# A helical minibinder against a dUTPase-like domain

The binder covers a patch of a dUTPase-like domain-containing protein made of helical surface and neighbouring loops, including a stretch near the target's N terminus. The patch mixes exposed hydrophobic side chains with charged and polar groups. All structures and changes in binding described here are computed from predicted interfaces, and none is measured.

Target sequence: MQQPVLQIKEDTIEQNLFWEINGSIDLAIIPGNTIKGIPHDLPIRLQNGYAKGRNGFGYLHILRNHGQEFNRLRPPTDVFGFLVKKLGQGGSFHHQTDKRKGLYLAMLPSGVIILDYVAKGRDSFFTIITAYTTNRSIDGKEIGRYISTFQVKPKK

Starting binder, 65 residues: EDFFDKVLGNEEKRKEFLKLLSKIQDKSPLSNKIIFKIAEKVAKKKSFEEAFKEFMEELKKAFGV

The binder's first helix lies against target Arg64. Its second runs past target Glu14, Trp19, Tyr59 and Gln3, and its third meets the target around Gly67, Asn71 and Asp78. Mutations always refer to the binder. Each variant is made from, and compared with, the best design so far, initially the starting sequence.

## The helical face around target Leu63 and Arg64

The first variant is Phe4Tyr/Pro29Leu/Phe36Tyr. Phe4 rests against target Arg64, Pro29 grazes target Pro76 and Thr77, and Phe36 covers target Leu63, Gly67 and Gln68. The result is expected to be a much weaker binder, with no reliable placement on the target. Burying new hydroxyls could be costly, but the three effects cannot be separated.

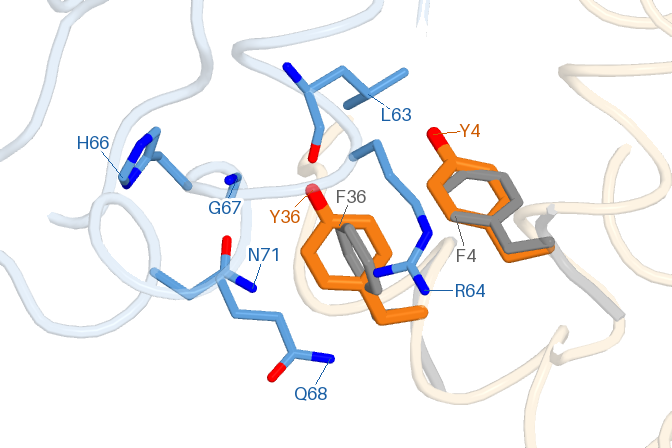
Phe36Tyr and Phe4Tyr laid onto the earlier pose near Leu63, Arg64 and Gln68, with old side chains gray, new ones orange and target residues blue. Each close-up shows one of several predicted models, with close polar atoms joined by dashes; the text counts only contacts that most of the models share.

Lys23Ser/Ser31Arg/Phe36His changes the same ring, along with Lys23, which has a backbone hydrogen bond with target Gln3, and Ser31, which brushes target Asp78. The modelled interface deteriorates and the docking becomes uncertain. Histidine may be too polar to sit well over target Leu63.

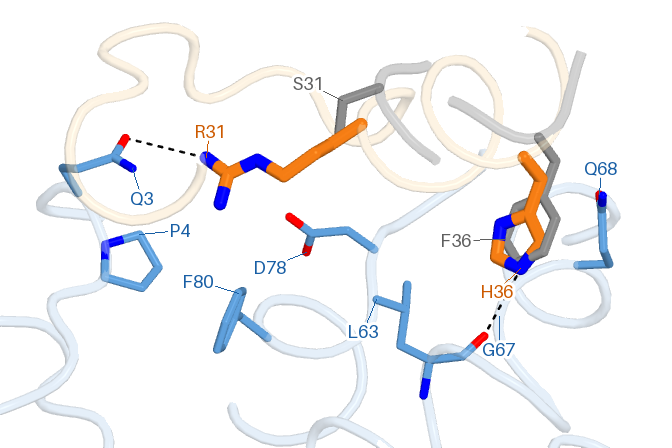
Phe36His and Ser31Arg with target Leu63, Gln68 and Asp78.

In Arg14Lys/Lys23Gln/Phe36Tyr, positions 23 and 36 change together with Arg14, the salt-bridge partner of target Glu14. This is expected to be a far weaker binder, and it finds no dependable position. Lysine keeps the positive charge, so suspicion falls on its different geometry or on the other mutations.

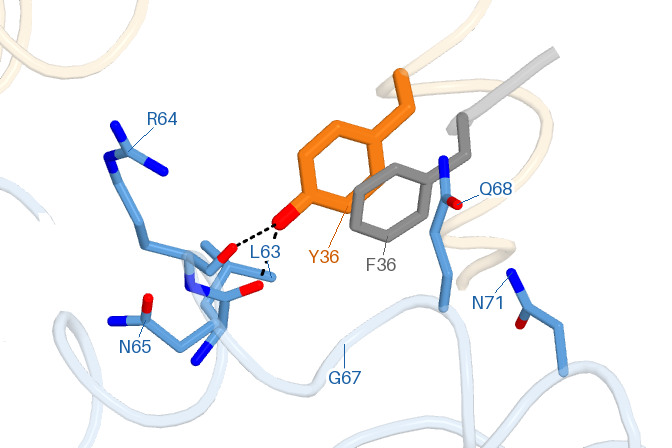
Phe36Tyr with target Leu63, Gly67 and Gln68.

Phe4Tyr alone adds a hydroxyl to the ring lying against target Arg64. The modelled interface deteriorates sharply, leaving no trustworthy complex to inspect. This mutation is therefore enough to do the damage, perhaps because the site has neither room nor a partner for the hydroxyl.

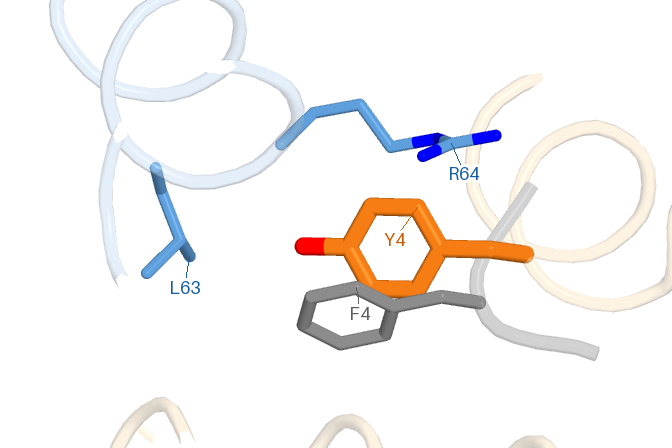
Phe4Tyr with target Leu63 and Arg64.

Leu8Val shortens another side chain that leans on target Arg64. A much weaker binder is expected, with no settled orientation. Arginine offers a hydrocarbon stem as well as a charge, and valine may fail to reach it. Valine's branching also suits a helix less well.

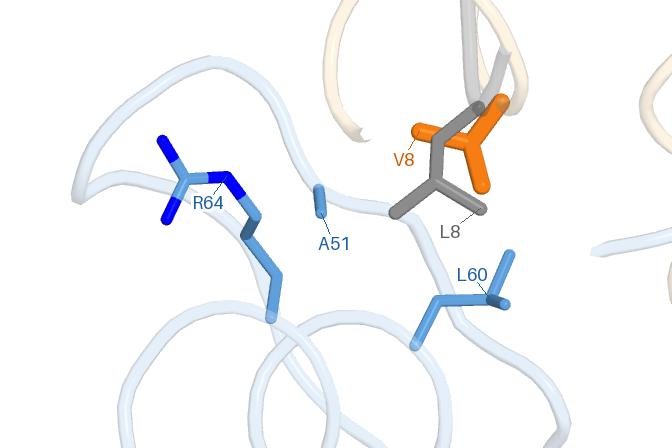
Leu8Val laid onto the earlier pose near target Ala51, Leu60 and Arg64.

Lys33Glu/Phe36Tyr/Glu40Phe combines the tyrosine over target Leu63 with changes to Lys33, which lies against target Asn71 and shares a backbone hydrogen bond with it, and Glu40, which has no lasting contact. The modelled interface deteriorates greatly and cannot be placed reliably. Phe36Tyr recurs in poor variants, though always accompanied by other mutations.

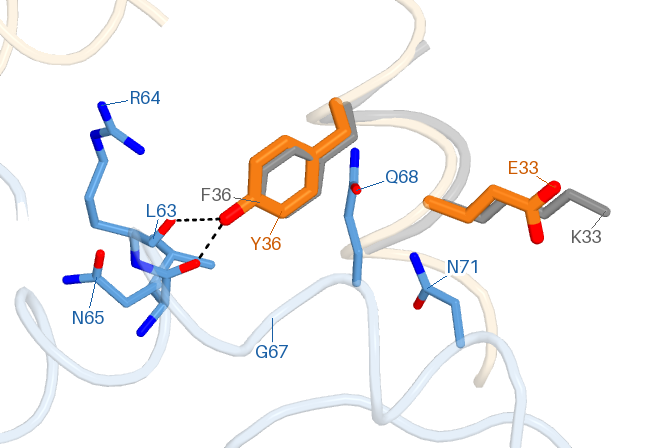
Phe36Tyr and Lys33Glu with target Leu63, Gln68 and Asn71.

Phe4Leu/Lys33Ser/Phe36Thr shrinks the side chains facing target Arg64, Asn71 and Leu63, respectively. The variant is expected to be a far weaker binder, again without a clear docking position. Losing so much packing surface at once is a plausible cause.

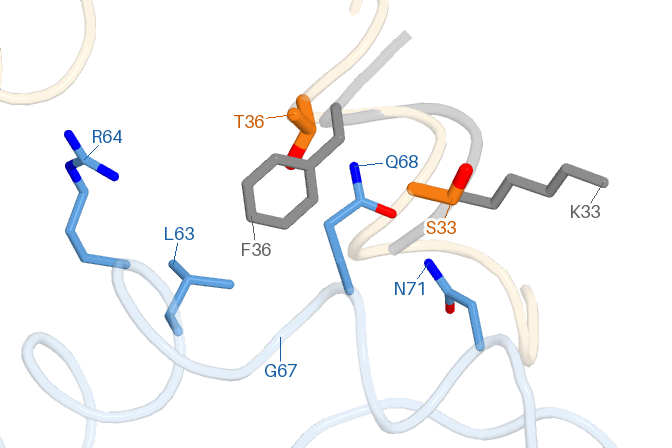
Phe36Thr and Lys33Ser with target Leu63, Gln68 and Asn71.

## The loops around target Gln3, Trp19 and Asp78

Ser22Thr/Asn32Asp/Glu40Ile alters the non-contacting Glu40 and two interface residues. Ser22 has a backbone hydrogen bond with target Gln3, while Asn32 bonds to the target's Gly67 backbone and touches its Asp78. The modelled interface is essentially unchanged. Thr22 reaches target Trp19, and Ile40 makes no steady contact. Asp32 bonds to the target's Val79 backbone but sits near the like charge of its Asp78, so gains and costs may cancel.

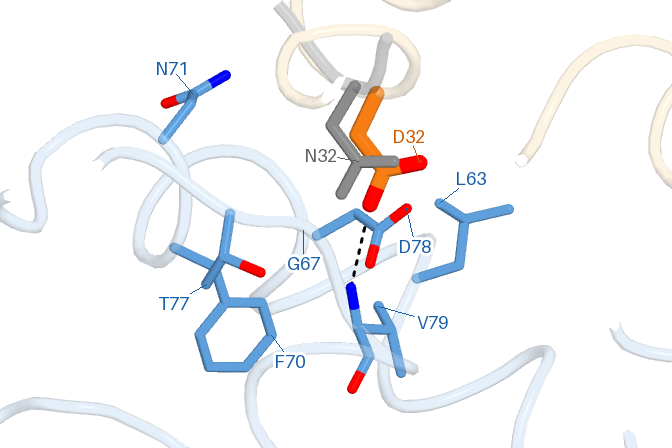
Asn32Asp with target Gly67, Asp78 and Val79.

Asp2Glu/Leu8Trp/Ser22Tyr enlarges Asp2, which forms a salt bridge with target Arg64, Leu8, which touches the same arginine, and Ser22 beside target Gln3. The expected result is a much weaker binder whose placement is uncertain. Either large ring could crowd the interface.

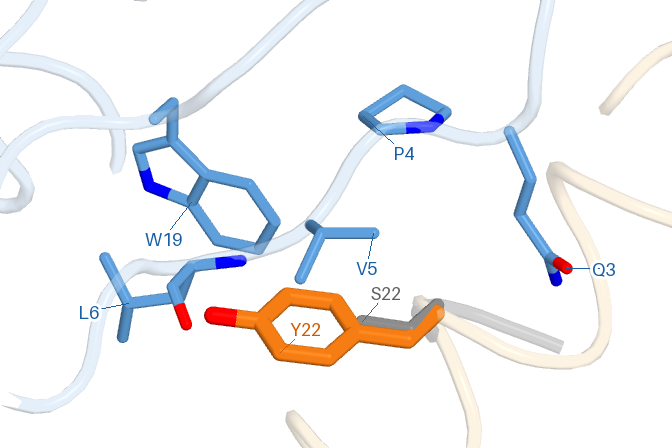
Ser22Tyr laid onto the earlier pose near target Gln3, Leu6 and Trp19.

Phe4Met/Ser22Gln/Asp26Gln replaces the ring on target Arg64 and two residues that contact target Gln3. Overall, the modelled interface holds about level. Gln22 touches target Leu6 and Trp19 and hydrogen-bonds to that leucine's backbone. Gln26 stays against target Gln3, and Asn32 gains packing with target Gly67. Met4, however, only skims the arginine, a loss that may mask a gain elsewhere.

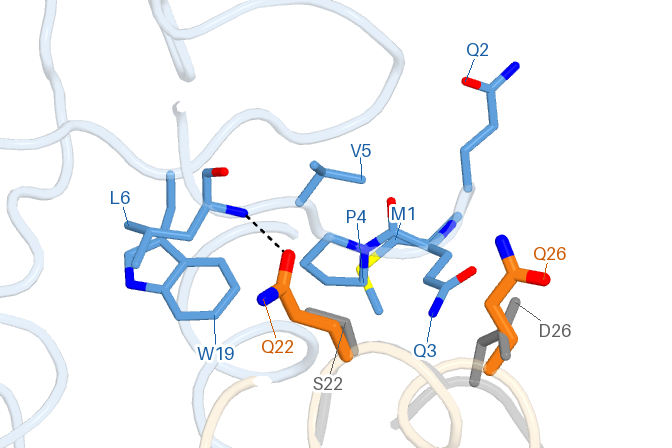
Ser22Gln and Asp26Gln with target Gln3, Leu6 and Trp19.

Next comes Lys15Phe/Leu18His/Gln25Phe. Lys15 lightly touches target Glu14, Leu18 rests on target Trp19, and Gln25 lies against target Phe80. The modelled interface deteriorates severely, and no convincing arrangement emerges. A polar histidine at a hydrophobic contact could be responsible, as could the added bulk.

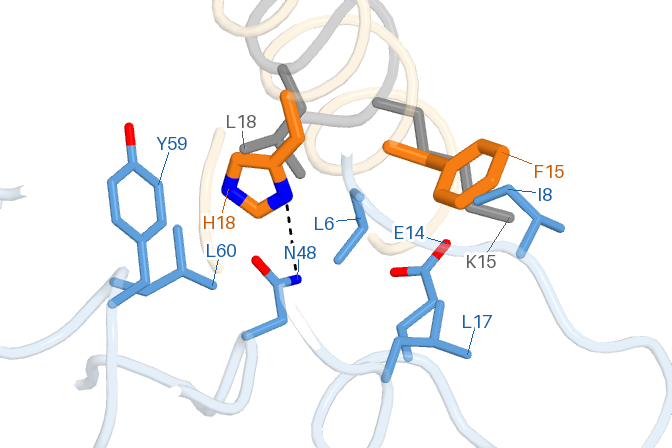
Leu18His and Lys15Phe with target Leu6, Glu14 and Tyr59.

Asn32Ser shortens the residue that contacts target Asp78 and the target's Gly67 backbone. The variant is expected to bind about as well as before. Serine keeps the hydrogen bond but loses the aspartate contact, suggesting that this contact contributes little here.

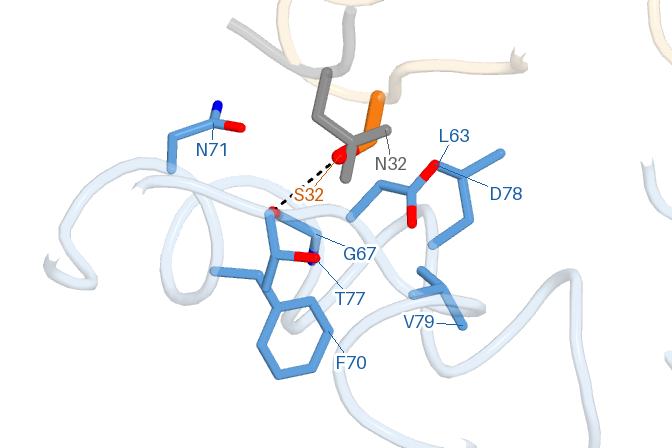
Asn32Ser with target Gly67, Asn71 and Asp78.

Ser22Gln by itself lengthens the residue that has a backbone hydrogen bond with target Gln3. The modelled interface improves greatly, and this becomes the best design so far. Gln22 retains that bond, lies against target Val5, Leu6 and Trp19, and adds a hydrogen bond to the leucine's backbone. Glutamine apparently has the reach to combine packing with a polar anchor. Its earlier companions, Phe4Met and Asp26Gln, probably offset this benefit between them.

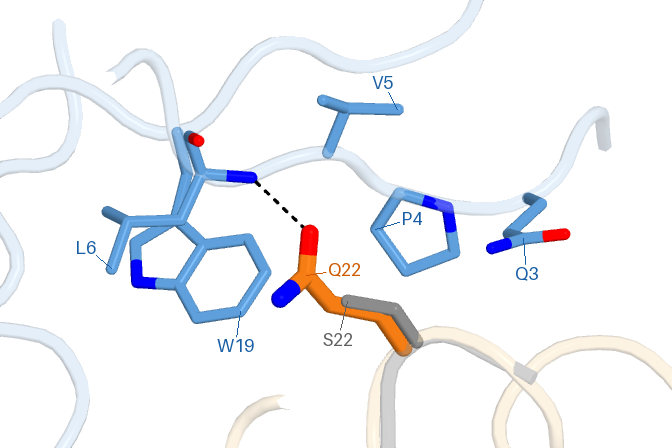
Ser22Gln with target Gln3, Val5, Leu6 and Trp19.

With Gln22 in place, the next variant is Gln25Leu/Asp26Gln/Leu30Ala. Gln25 now contacts target Pro4, Asp78 and Phe80. Asp26 touches target Gln2, Gln3 and Pro4 and bonds to the backbone of that Gln3, while Leu30 rests on target Pro76. A stronger binder is expected, and all three mutations are carried forward. Leu25 keeps the same neighbours, Gln26 contacts only target Gln3, and Ala30 just brushes the proline. These reduced contacts do not explain the gain, though leucine may suit the hydrophobic surface of target Pro4 and Phe80 better.

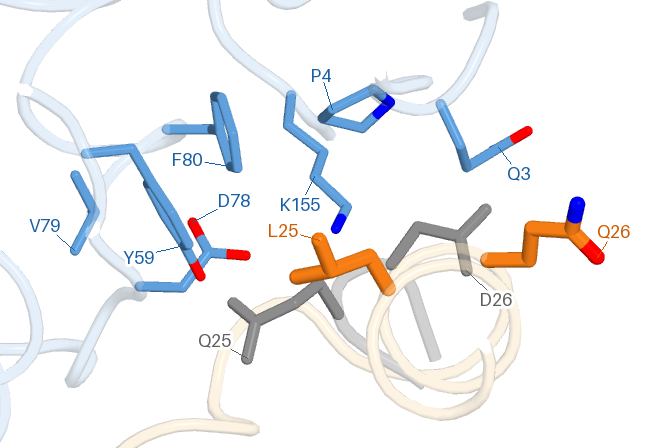
Gln25Leu and Asp26Gln with target Gln3, Pro4, Asp78 and Phe80.

## The surface from target Arg64 to Val79

Phe36Met swaps the ring over target Leu63, Gly67 and Gln68 for a flexible chain. The modelled interface deteriorates markedly. Met36 makes only glancing contact with target Leu63 and Gln68, and new packing between Asn32 and target Gly67 does not compensate. Hydrophobicity alone seems insufficient here, where a broad, flat ring can cover the helix surface.

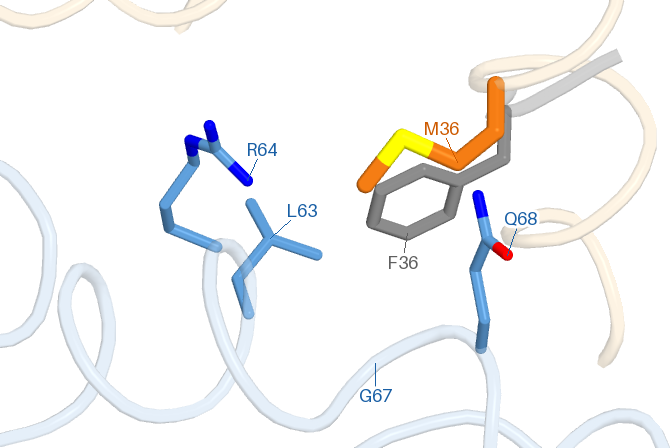
Phe36Met with target Leu63, Gly67 and Gln68.

Asp2Asn/Asp5Asn/Asn32Ala neutralizes both aspartates that form salt bridges with target Arg64 and trims Asn32, which touches target Asp78. It is expected to be a much weaker binder, and its position is unresolved. Lost charge pairing is a likely contributor, although alanine also removes a polar side chain.

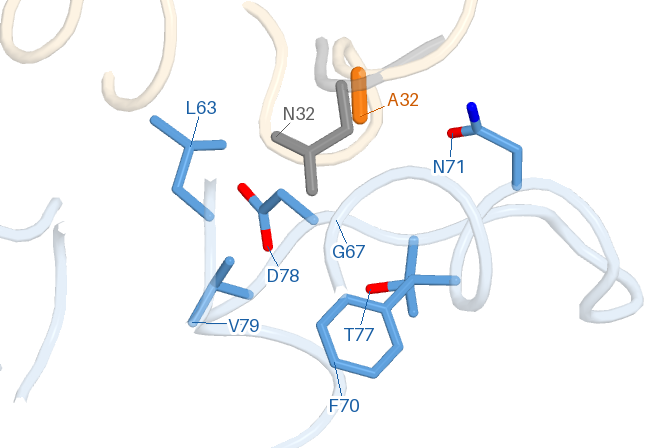
Asn32Ala laid onto the earlier pose near target Gly67, Asn71 and Asp78.

Asp2Glu/Ser31Lys/Asn32Gln lengthens one partner of target Arg64 and both residues beside target Asp78. The modelled interface deteriorates by a wide margin. Gln32 touches target Leu63 and Asp78 and hydrogen-bonds to target Asn71 and the backbones of target Gly67 and Val79. Yet Glu2 and Lys31 hold no steady contact, and Asp5 loses its packing against the arginine. The disruption at target Arg64 may outweigh the new bonds.

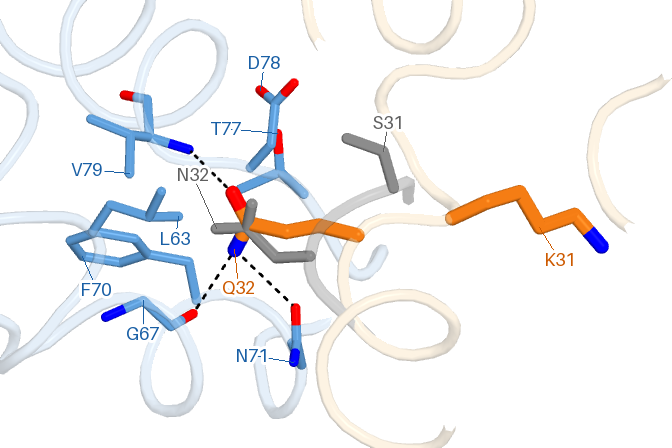
Asn32Gln and Ser31Lys with target Gly67, Asn71, Asp78 and Val79.

Asp5Asn/Leu18Phe/Asn32Gly changes residues that contact target Arg64, Trp19 and Asp78, respectively. A far weaker binder is expected, with no dependable fit. The lost charge, the larger ring and a helix-loosening glycine could each contribute.

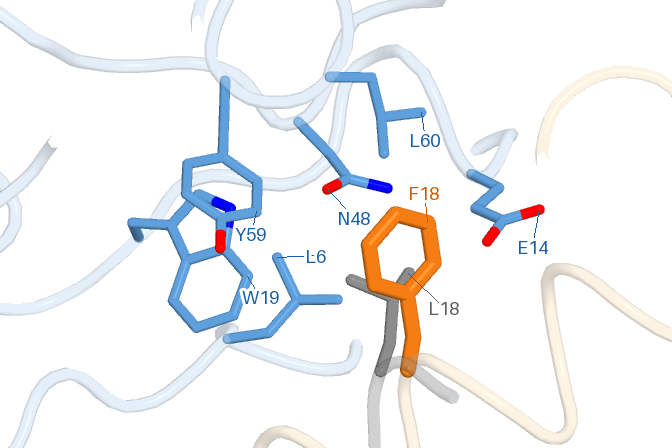
Leu18Phe with target Leu6, Trp19 and Tyr59.

Ser31Pro/Asn32Glu/Lys60Glu alters Ser31, which grazes target Asp78, Asn32, which lies against it, and Lys60, which has no lasting target contact. The modelled interface improves, and the mutations are kept. Glu32 touches target Gly67 and Asp78 and hydrogen-bonds to target Asn71 and the target's Val79 backbone. Pro31 brushes target Asn71 and Asp78, and Glu60 still makes no steady contact. Ala30 now nestles against target Asn71, Pro76 and Thr77, while Phe36 loses target Gly67. Proline may steady the start of the third helix while glutamate anchors it, but neither effect is isolated.

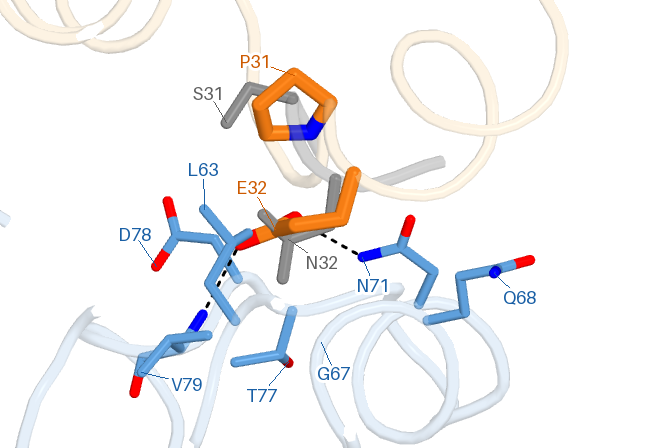
Asn32Glu and Ser31Pro with target Gly67, Asn71, Asp78 and Val79.

## What the target wants from a binder

The best design overall carries Ser22Gln/Gln25Leu/Asp26Gln/Leu30Ala/Ser31Pro/Asn32Glu/Lys60Glu. It is expected to be a much stronger binder than the start, and its interface is predicted with confidence.

Final sequence: EDFFDKVLGNEEKRKEFLKLLQKILQKSPAPEKIIFKIAEKVAKKKSFEEAFKEFMEELEKAFGV

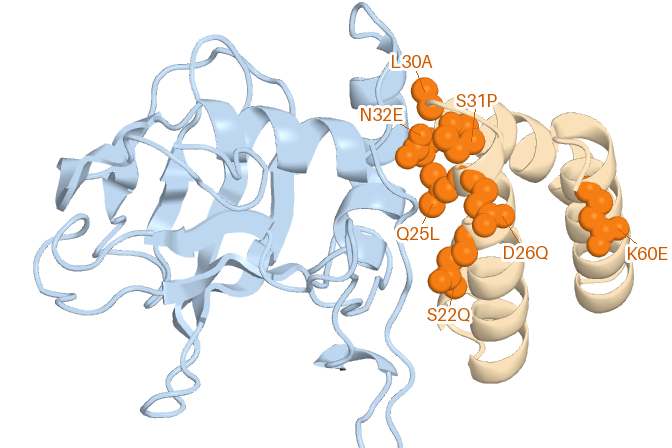
The final complex, with the target pale blue, the binder pale orange and the side chains that differ from the start as orange spheres.

The predictions favor enclosing target Arg64 with binder Phe4 and Leu8 for packing and Asp2 and Asp5 for charge pairing. They also favor a flat, nonpolar Phe36 over target Leu63 and Gln68, and Gln22 reaching target Trp19 and the target's Leu6 backbone. Single mutations support positions 4, 8, 22 and 36, whereas the case for the aspartates rests on combined changes.

Along the second helix, the favored design keeps Arg14 paired with target Glu14 and sets hydrophobic Phe17, Leu18, Leu21 and Leu25 against target Leu63, Trp19, Tyr59 and Phe80, respectively. Position 32 tolerates several polar side chains, with glutamate favored in the company of Pro31 and Glu60.

The predictions argue against a hydroxyl on the ring at position 4, valine at 8 and a flexible chain at 36. With less certainty, they also discourage polar replacements at 18 and 36, and neutralizing or lengthening the aspartates that hold target Arg64.